Side-chain substitutions in a minibinder for a Hyphomicrobiales phosphodiesterase

The surface that this binder covers, on a phosphodiesterase from Hyphomicrobiales, is strongly acidic. Loops rich in aspartate, glutamate and proline adjoin helices and strands that mix further carboxylates with hydrophobic side chains. The binder, 79 residues long, meets this surface with two helices. All structures and binding effects described here are computed, and none has been measured.

Target sequence: MSKPDPDLPFSHPVPVATLHGETYLKLAPDAAARERIADELSLDGIDALSAEMKVTHANNGLVTIEGQLEAKVHPVCVVSLEPFDQTISEPVIVKFAPAGLIEKMTTRAEENGDEDFEPPDEIIDGVIDFGAVVTEFLALSLDPYPRKPNAVFKGGDPVEPKISPFDALKALKADKA

Starting binder sequence: SRYEKALEKIQESRQEFKEEYEEALEEARERYGEDDEDFKSKKRALGRRYLRVQRYFRREVREILEEQYRKVRRRRERQ

Co-folded model of the target and the binder:
């Protein structure tokens, strides 16, 4: 069993060699891990956090993760500065692959002109840390400006972003040529 | 902290993109109807782009979290 990564607030390393076909994995960090995650993510607390994931390890080395993250968190209201309850339910969808497979997939996508291709994440040292995956998806799902339900401002015009996420993604692909 | 501000920017951008994605999906549903094959095709295309952008933001979050904990780990090892 791989050692937990001390660089992570919640670490659950799994050697990919132990993943055969379809594996179902449920992660729920303990109170100490939830406290470390909350500190990292500027939450007052996390009452519950779990992720249920179907992990498919294909013969070519591709690992596909399809699941759902559920959390009950205490963000701090930006108006009142008081903690409040918020429930999160978000899909967890991510792919991992060895460097060699990523290289092959990238070359094929370039040859086919596939502008929608995104390479899988790289499997490092034959291990996927599912605690990192859960923490990343939780961090991504949080409201950056949490407000209690009774704090009401309907703002003015929607602000169009200067650069859309799609434009930023296209620029990153162009630099990889 | 600097890491908190970087994380907030990523979360803000993701939320704005999610709202744009959901609006585009609803417009397609209204235009074509739920059972229309053109809607199903548009929904799949929007879904692929959504996942691609989510992966981008997740990688950014990963870098922030890893760098922050590396600093704590290095400080601990010097003591």
């Amino acid at each position: 069993m791989s050692k937990p990564d001390p660089d992570l607030p919640f670490s659950h390393p799994v050697p990919v060699a132990t993943l055969h076909g379809e594996t179902y994995l449920k992660l729920a960090p303990d109170a100490a891990a939830r406290e470390r995650i909350a500190d990292e993510l500027s939450l007052d607390g996390i009452d519950a956090l779990s992720a249920e994931m179907k992990v498919t390890h294909a013969n070519n080395g591709l690992v596909t993760i399809e699941g759902q993250l559920e959390a009950k968190v205490h963000p701090v209201c930006v108006v009142s500065l008081e903690p409040f309850d918020q429930t999160i339910s978000e899909p967890v969808i991510v792919k991992f692959a060895p460097a060699g497979l990523i290289e092959k997939m990238t070359t094929r996508a370039e040859e086919n002109g596939d502008e929608d291709f995104e390479p899988p994440d790289e499997i490092i040292d034959g291990v996927i840390d599912f605690g990192a995956v859960v923490t990343e998806f939780l961090a991504l799902s949080l409201d950056p400006y949490p407000r209690k339900p009774n704090a009401v401002f309907k703002g003015g015009d929607p602000v169009e972003p200067k650069i859309s996420p799609f434009d930023a993604l296209k620029a990153l692909k162009a630099d990889k040529a | 902290s600097r890491y908190e501000k970087a994380l907030e920017k990523i979360q803000e951008s993701r939320q704005e993109f999610k709202e744009e994605y959901e609006e585009a999906l609803e417009e397609a549903r209204e235009r074509y109807g739920e059972d229309d094959e053109d809607f199903k095709s548009k929904k799949r295309a929007l879904g692929r782009r959504y996942l691609r952008v989510q992966r981008y933001f997740r990688r950014e979050v990963r870098e922030i979290l890893e760098e922050q904990y590396r600093k704590v780990r290095r400080r601990r090892e010097r003591q």

Each variant is made from the best design so far, called the incumbent, and is compared with it.

With Arg70 to Thr, the predicted hold of the binder on the target is about the same. The arginine, on the binder's second helix, forms a salt bridge with target Asp7, whereas the short, neutral threonine finds no lasting partner. This ion pair appears dispensable, but removing it brings no gain, so the starting design remains the incumbent.

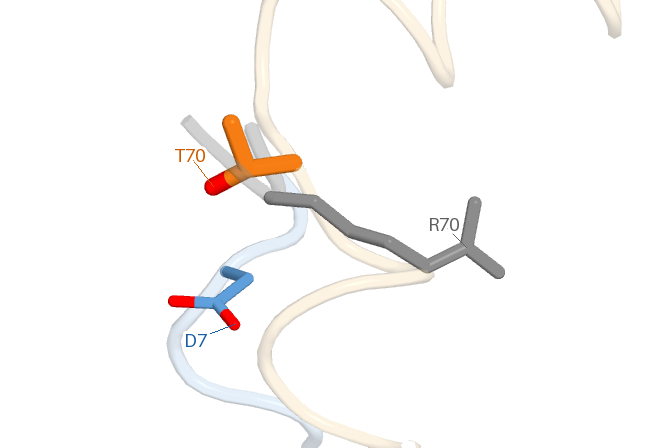
Arg70 to Thr beside target Asp7, with the old side chain in gray, the new one in orange and the target in blue. Throughout, dashed lines are the polar contacts of just the one model drawn; the description keeps to bonds found in a majority of the models.

For Arg52 to Asn, the prediction is essentially unchanged binding. On the second helix, the arginine pairs with target Asp116 and hydrogen bonds to the backbone of target Glu115. Asparagine bonds to the Asp116 backbone instead and still rests against target Glu118, which gains a salt bridge to binder Arg59. These and other contact changes seem to cancel, and Arg52 is retained.

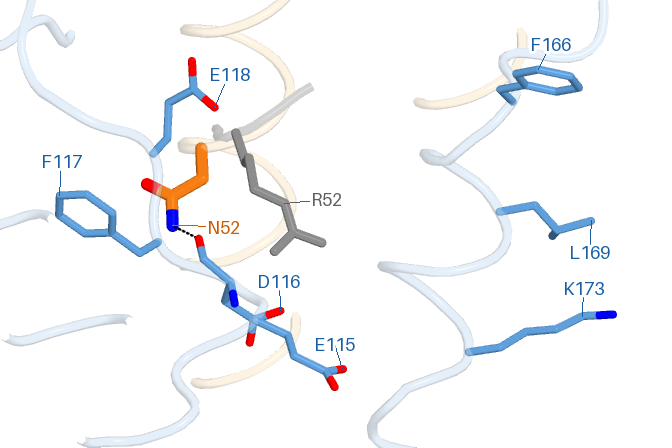
Arg52 to Asn, with target residues including Glu115, Asp116, Phe117 and Glu118.

Should Arg55 to Tyr be adopted, the target is expected to be held more weakly. This second-helix arginine forms salt bridges with target Glu118 and Asp121 and hydrogen bonds to the backbone at Pro119 and Pro120 of the same loop. The variant cannot be placed reliably, so its contacts are unknown, but a neutral phenol probably cannot replace a charged group that donates hydrogen bonds in several directions. Arg55 stays.

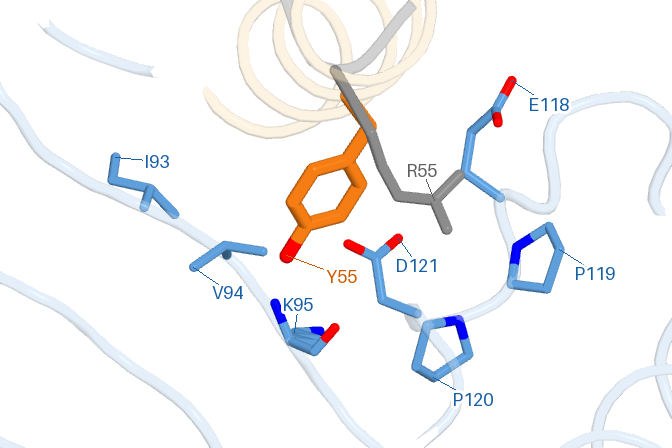
Arg55 to Tyr, with target Ile93 to Lys95 and Glu118 to Asp121.

The variant combining Arg58 to Tyr and Arg62 to Lys shows greatly reduced predicted binding. These arginines lie a turn apart on the second helix, and each pairs with target Asp121 and Glu136. Binder Arg58 also lies against target Val94 and Phe137. No dependable model of the new complex emerges. Tyrosine removes a charge and lysine offers a narrower hydrogen-bonding group, so either could disturb the network. Neither is kept.

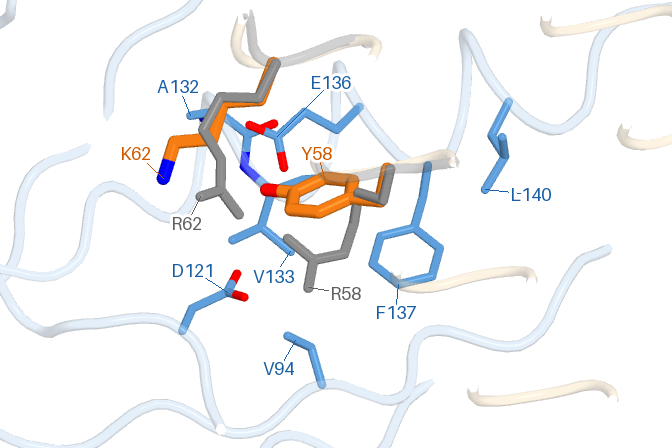
Arg58 to Tyr and Arg62 to Lys, laid onto the incumbent's pose near target Val94, Asp121, Glu136 and Phe137.

With Arg59 to Lys and Tyr69 to Val, both on the second helix, the modelled hold loosens. In the incumbent, Arg59 pairs with target Asp121, while the Tyr69 ring covers target Asp7, Leu8, Pro9 and Glu40. Valine is probably too small to span that patch, but the variant's position is uncertain and the lysine may share responsibility. The incumbent stands.

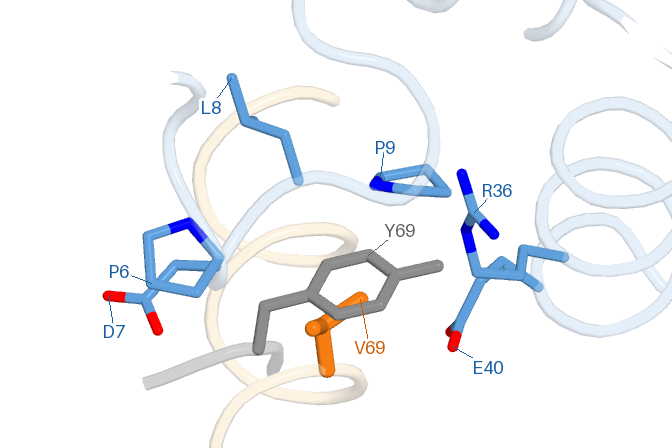
Tyr69 to Val, with target Pro6 to Pro9, Arg36 and Glu40.

For Gln68 to His, the prediction is improved binding. Glutamine at this second-helix position simply leans on target Glu40, whereas histidine keeps that contact and adds a hydrogen bond. Binder Tyr3 and the backbone of binder Tyr69 also gain hydrogen bonds to the same target residue. The rigid imidazole ring may present a donor more effectively than a flexible amide does. This variant becomes the incumbent.

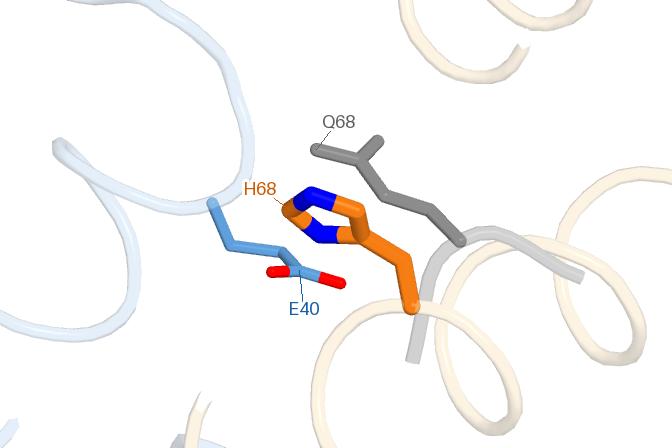
Gln68 to His beside target Glu40.

Should Glu19 to Arg and Glu63 to Phe be adopted, the target is predicted to be held more tightly. Neither position, on the first and second helix respectively, touches the target consistently before or after, so direct contacts do not explain the gain. Elsewhere, binder Glu8 now meets target Pro144, and binder Arg48 pairs with target Asp114. A more positive net charge plausibly suits this acidic surface, although the two contributions cannot be separated. Both substitutions are carried forward.

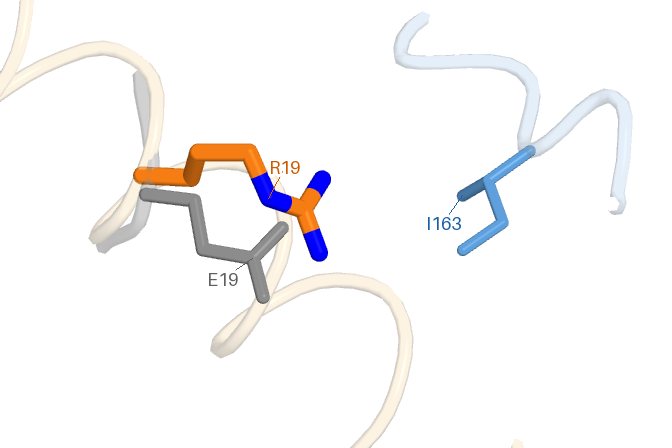
Glu19 to Arg, shown with target Ile163.

The variant carrying Glu8 to Leu and Arg14 to Leu shows much weaker computed binding. Both positions are on the first helix, where Glu8 rests on target Pro144, and Arg14 forms a salt bridge with target Glu90 and a hydrogen bond to the backbone of target Leu140. The variant has no well-defined binding mode. A leucine side chain can make neither of the arginine's polar bonds, a likely cost, though the change at position 8 may matter too. The pair is discarded.

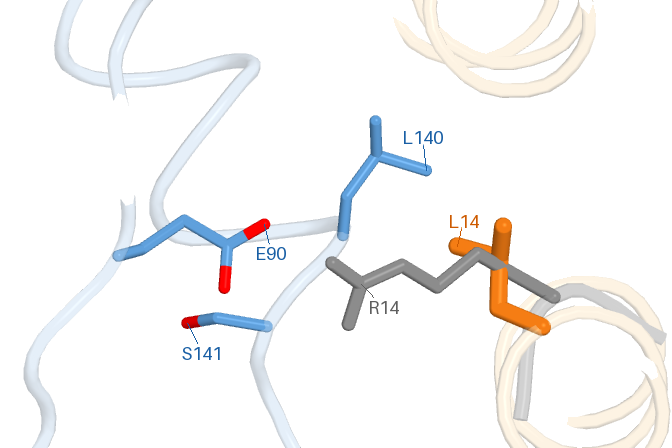
Arg14 to Leu, laid onto the incumbent's pose near target Glu90, Leu140 and Ser141.

With Gln15 to Glu, the predicted hold loosens sharply. The glutamine, on the first helix, only grazes target Asp143 and Pro144. Glutamate has nearly the same shape but sets a negative charge close to that aspartate, making repulsion the likely cause. The salt bridge from binder Arg48 to target Asp114 also disappears. A position that makes little contact can thus still be restricted in charge, and Gln15 is retained.

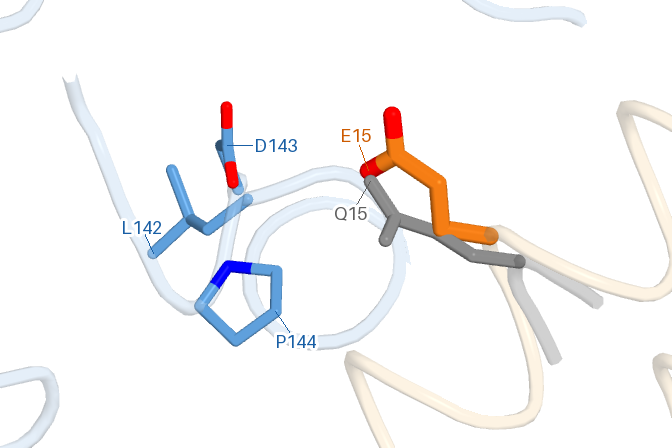
Gln15 to Glu, with target Leu142, Asp143 and Pro144.

For Lys9 to Asn together with Leu65 to Asn, the prediction is greatly weakened binding. Position 9, on the first helix, has no persistent partner in either form. Leu65, on the second, sits against target Glu40, while its replacement merely brushes target Glu136. The binder shifts, and its Tyr3 and Arg14 lose their hydrogen bonds to the target backbone. Lost nonpolar packing may be responsible, as may the poor helix-forming tendency of asparagine at either site. Neither substitution is adopted.

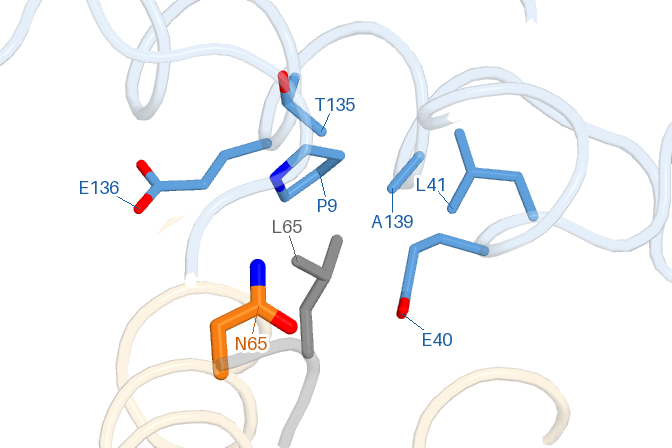
Leu65 to Asn, with target residues including Pro9, Glu40, Thr135 and Glu136.

Should Gln11 to Trp and Glu20 to Asp be adopted, the target is expected to be held far more weakly. On the first helix, Gln11 hydrogen bonds to the backbone of target Ala139 and lies against target Pro144, while Glu20 makes only glancing contact with target Pro165. The variant's placement is unresolved. A bulky indole may not fit where the slender amide does, but aspartate, which favors helices less than glutamate, could also contribute. The incumbent is unchanged.

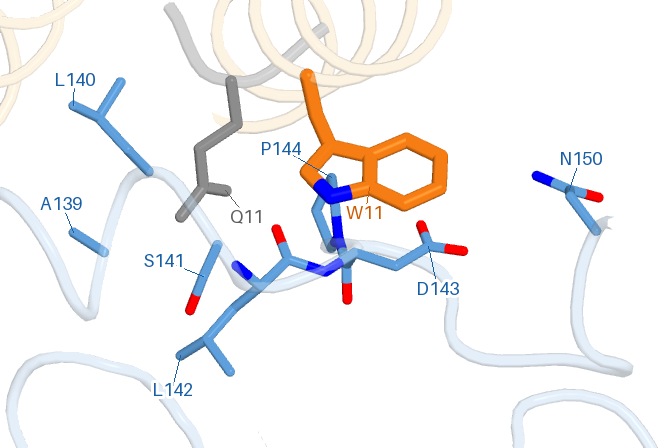
Gln11 to Trp, with target Ala139 to Pro144 and Asn150.

The variant with Gln54 to Met and Arg58 to Leu shows a large drop in predicted binding. On the second helix, Gln54 scarcely reaches target Glu90 and Leu140. Arg58, by contrast, lies across target Val94, Phe137 and Leu140 while pairing with target Asp121 and Glu136. Leucine could offer packing but no charge, a plausible reason why no convincing complex is found. The effect of the methionine is not isolated, and both substitutions are set aside.

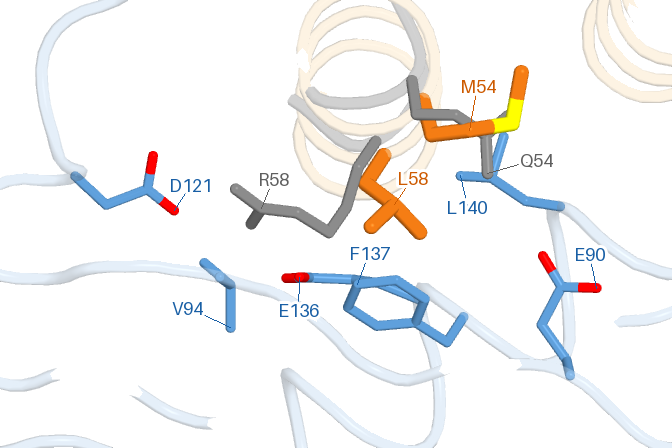
Gln54 to Met and Arg58 to Leu, laid onto the incumbent's pose near target Glu90, Val94, Asp121, Glu136, Phe137 and Leu140.

With Tyr3 to Arg and Phe57 to Thr, the computed hold loosens greatly. Tyr3, at the start of the first helix, rests on target Glu40 and bonds to its backbone. Phe57, on the second, lightly touches target Leu140. The new contacts cannot be assigned with confidence, and either ring might support the interface or the binder's own fold. Added positive charge is evidently no guarantee of improvement, and both aromatic residues stay.

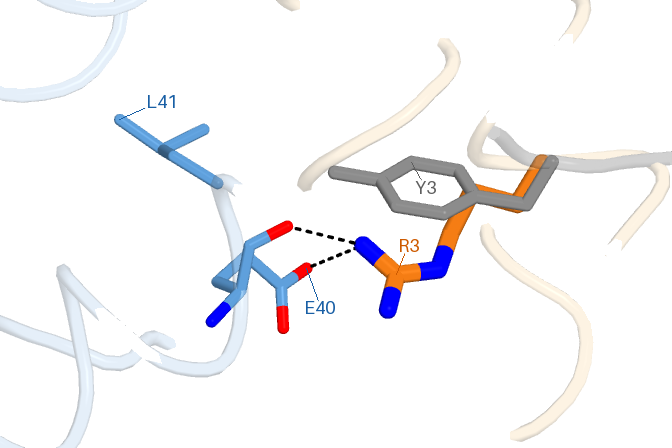
Tyr3 to Arg, with target Glu40 and Leu41.

For Arg58 to Phe, the prediction is severely weakened binding. Phenylalanine might suit target Val94, Phe137 and Leu140, but it cannot form the arginine's salt bridges with target Asp121 and Glu136, and again no trustworthy pose results. Because this substitution comes alone, it isolates the importance of position 58. The variants containing tyrosine or leucine here fit the same inference, that the site needs positive charge as well as packing. Arg58 is kept.

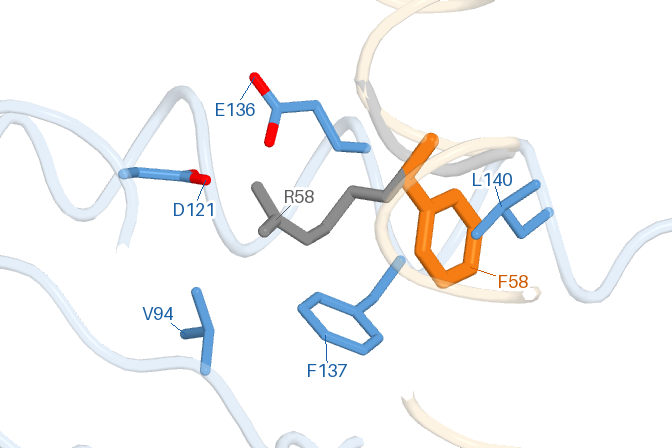
Arg58 to Phe, laid onto the incumbent's pose near target Val94, Asp121, Glu136, Phe137 and Leu140.

Should Phe17 to Leu and Tyr21 to Lys be adopted, the target is predicted to be held more tightly. Binder Phe17 touches target Leu172, Tyr21 has no regular partner, and neither new first-helix residue makes lasting contact. Elsewhere, binder Arg52 gains a hydrogen bond to the backbone of target Phe117, and binder Gln54 and Arg62 settle against target Leu140 and Ala132 respectively, while some packing around target Glu40 is lost. The benefit seems indirect, perhaps arising from added positive charge or altered helix packing. Both substitutions are accepted.

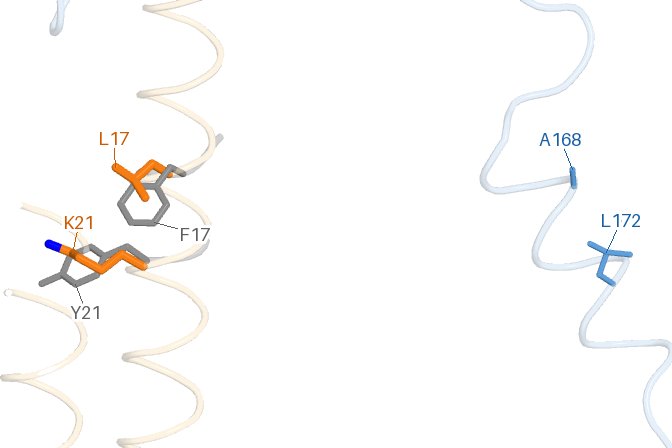
Phe17 to Leu and Tyr21 to Lys, with target Ala168 and Leu172.

This variant is the best design overall. It carries Phe17 to Leu, Glu19 to Arg, Tyr21 to Lys, Glu63 to Phe and Gln68 to His. Its interface is modelled with confidence, and its predicted binding is far better than that of the starting design.

Final binder sequence: SRYEKALEKIQESRQELKREKEEALEEARERYGEDDEDFKSKKRALGRRYLRVQRYFRREVRFILEEHYRKVRRRRERQ

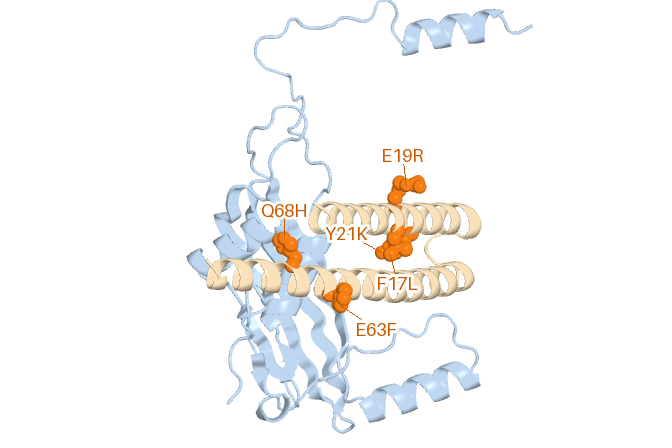
The final complex, with the target in pale blue, the binder in pale orange and the side chains that differ from the start as orange spheres.

The predictions favor a binder whose second helix presents arginines to the target's acidic residues, above all Arg58 at target Asp121 and Glu136, and Arg55 along the loop leading to that aspartate. Binder Arg59 and Arg62 join this network, whereas Arg52 tolerates asparagine and Arg70 tolerates threonine. Histidine is preferred to glutamine at binder position 68, where it hydrogen bonds to target Glu40.

On the less certain evidence of paired substitutions, the predictions also favor keeping binder Gln11 and Arg14 as donors to the target backbone, and binder Tyr3, Phe57, Leu65 and Tyr69 as large packing residues. Away from direct contact, the accepted pairs both make the binder more positive. The changes to avoid are uncharged replacements for Arg55 or Arg58 and a carboxylate at binder position 15, next to target Asp143.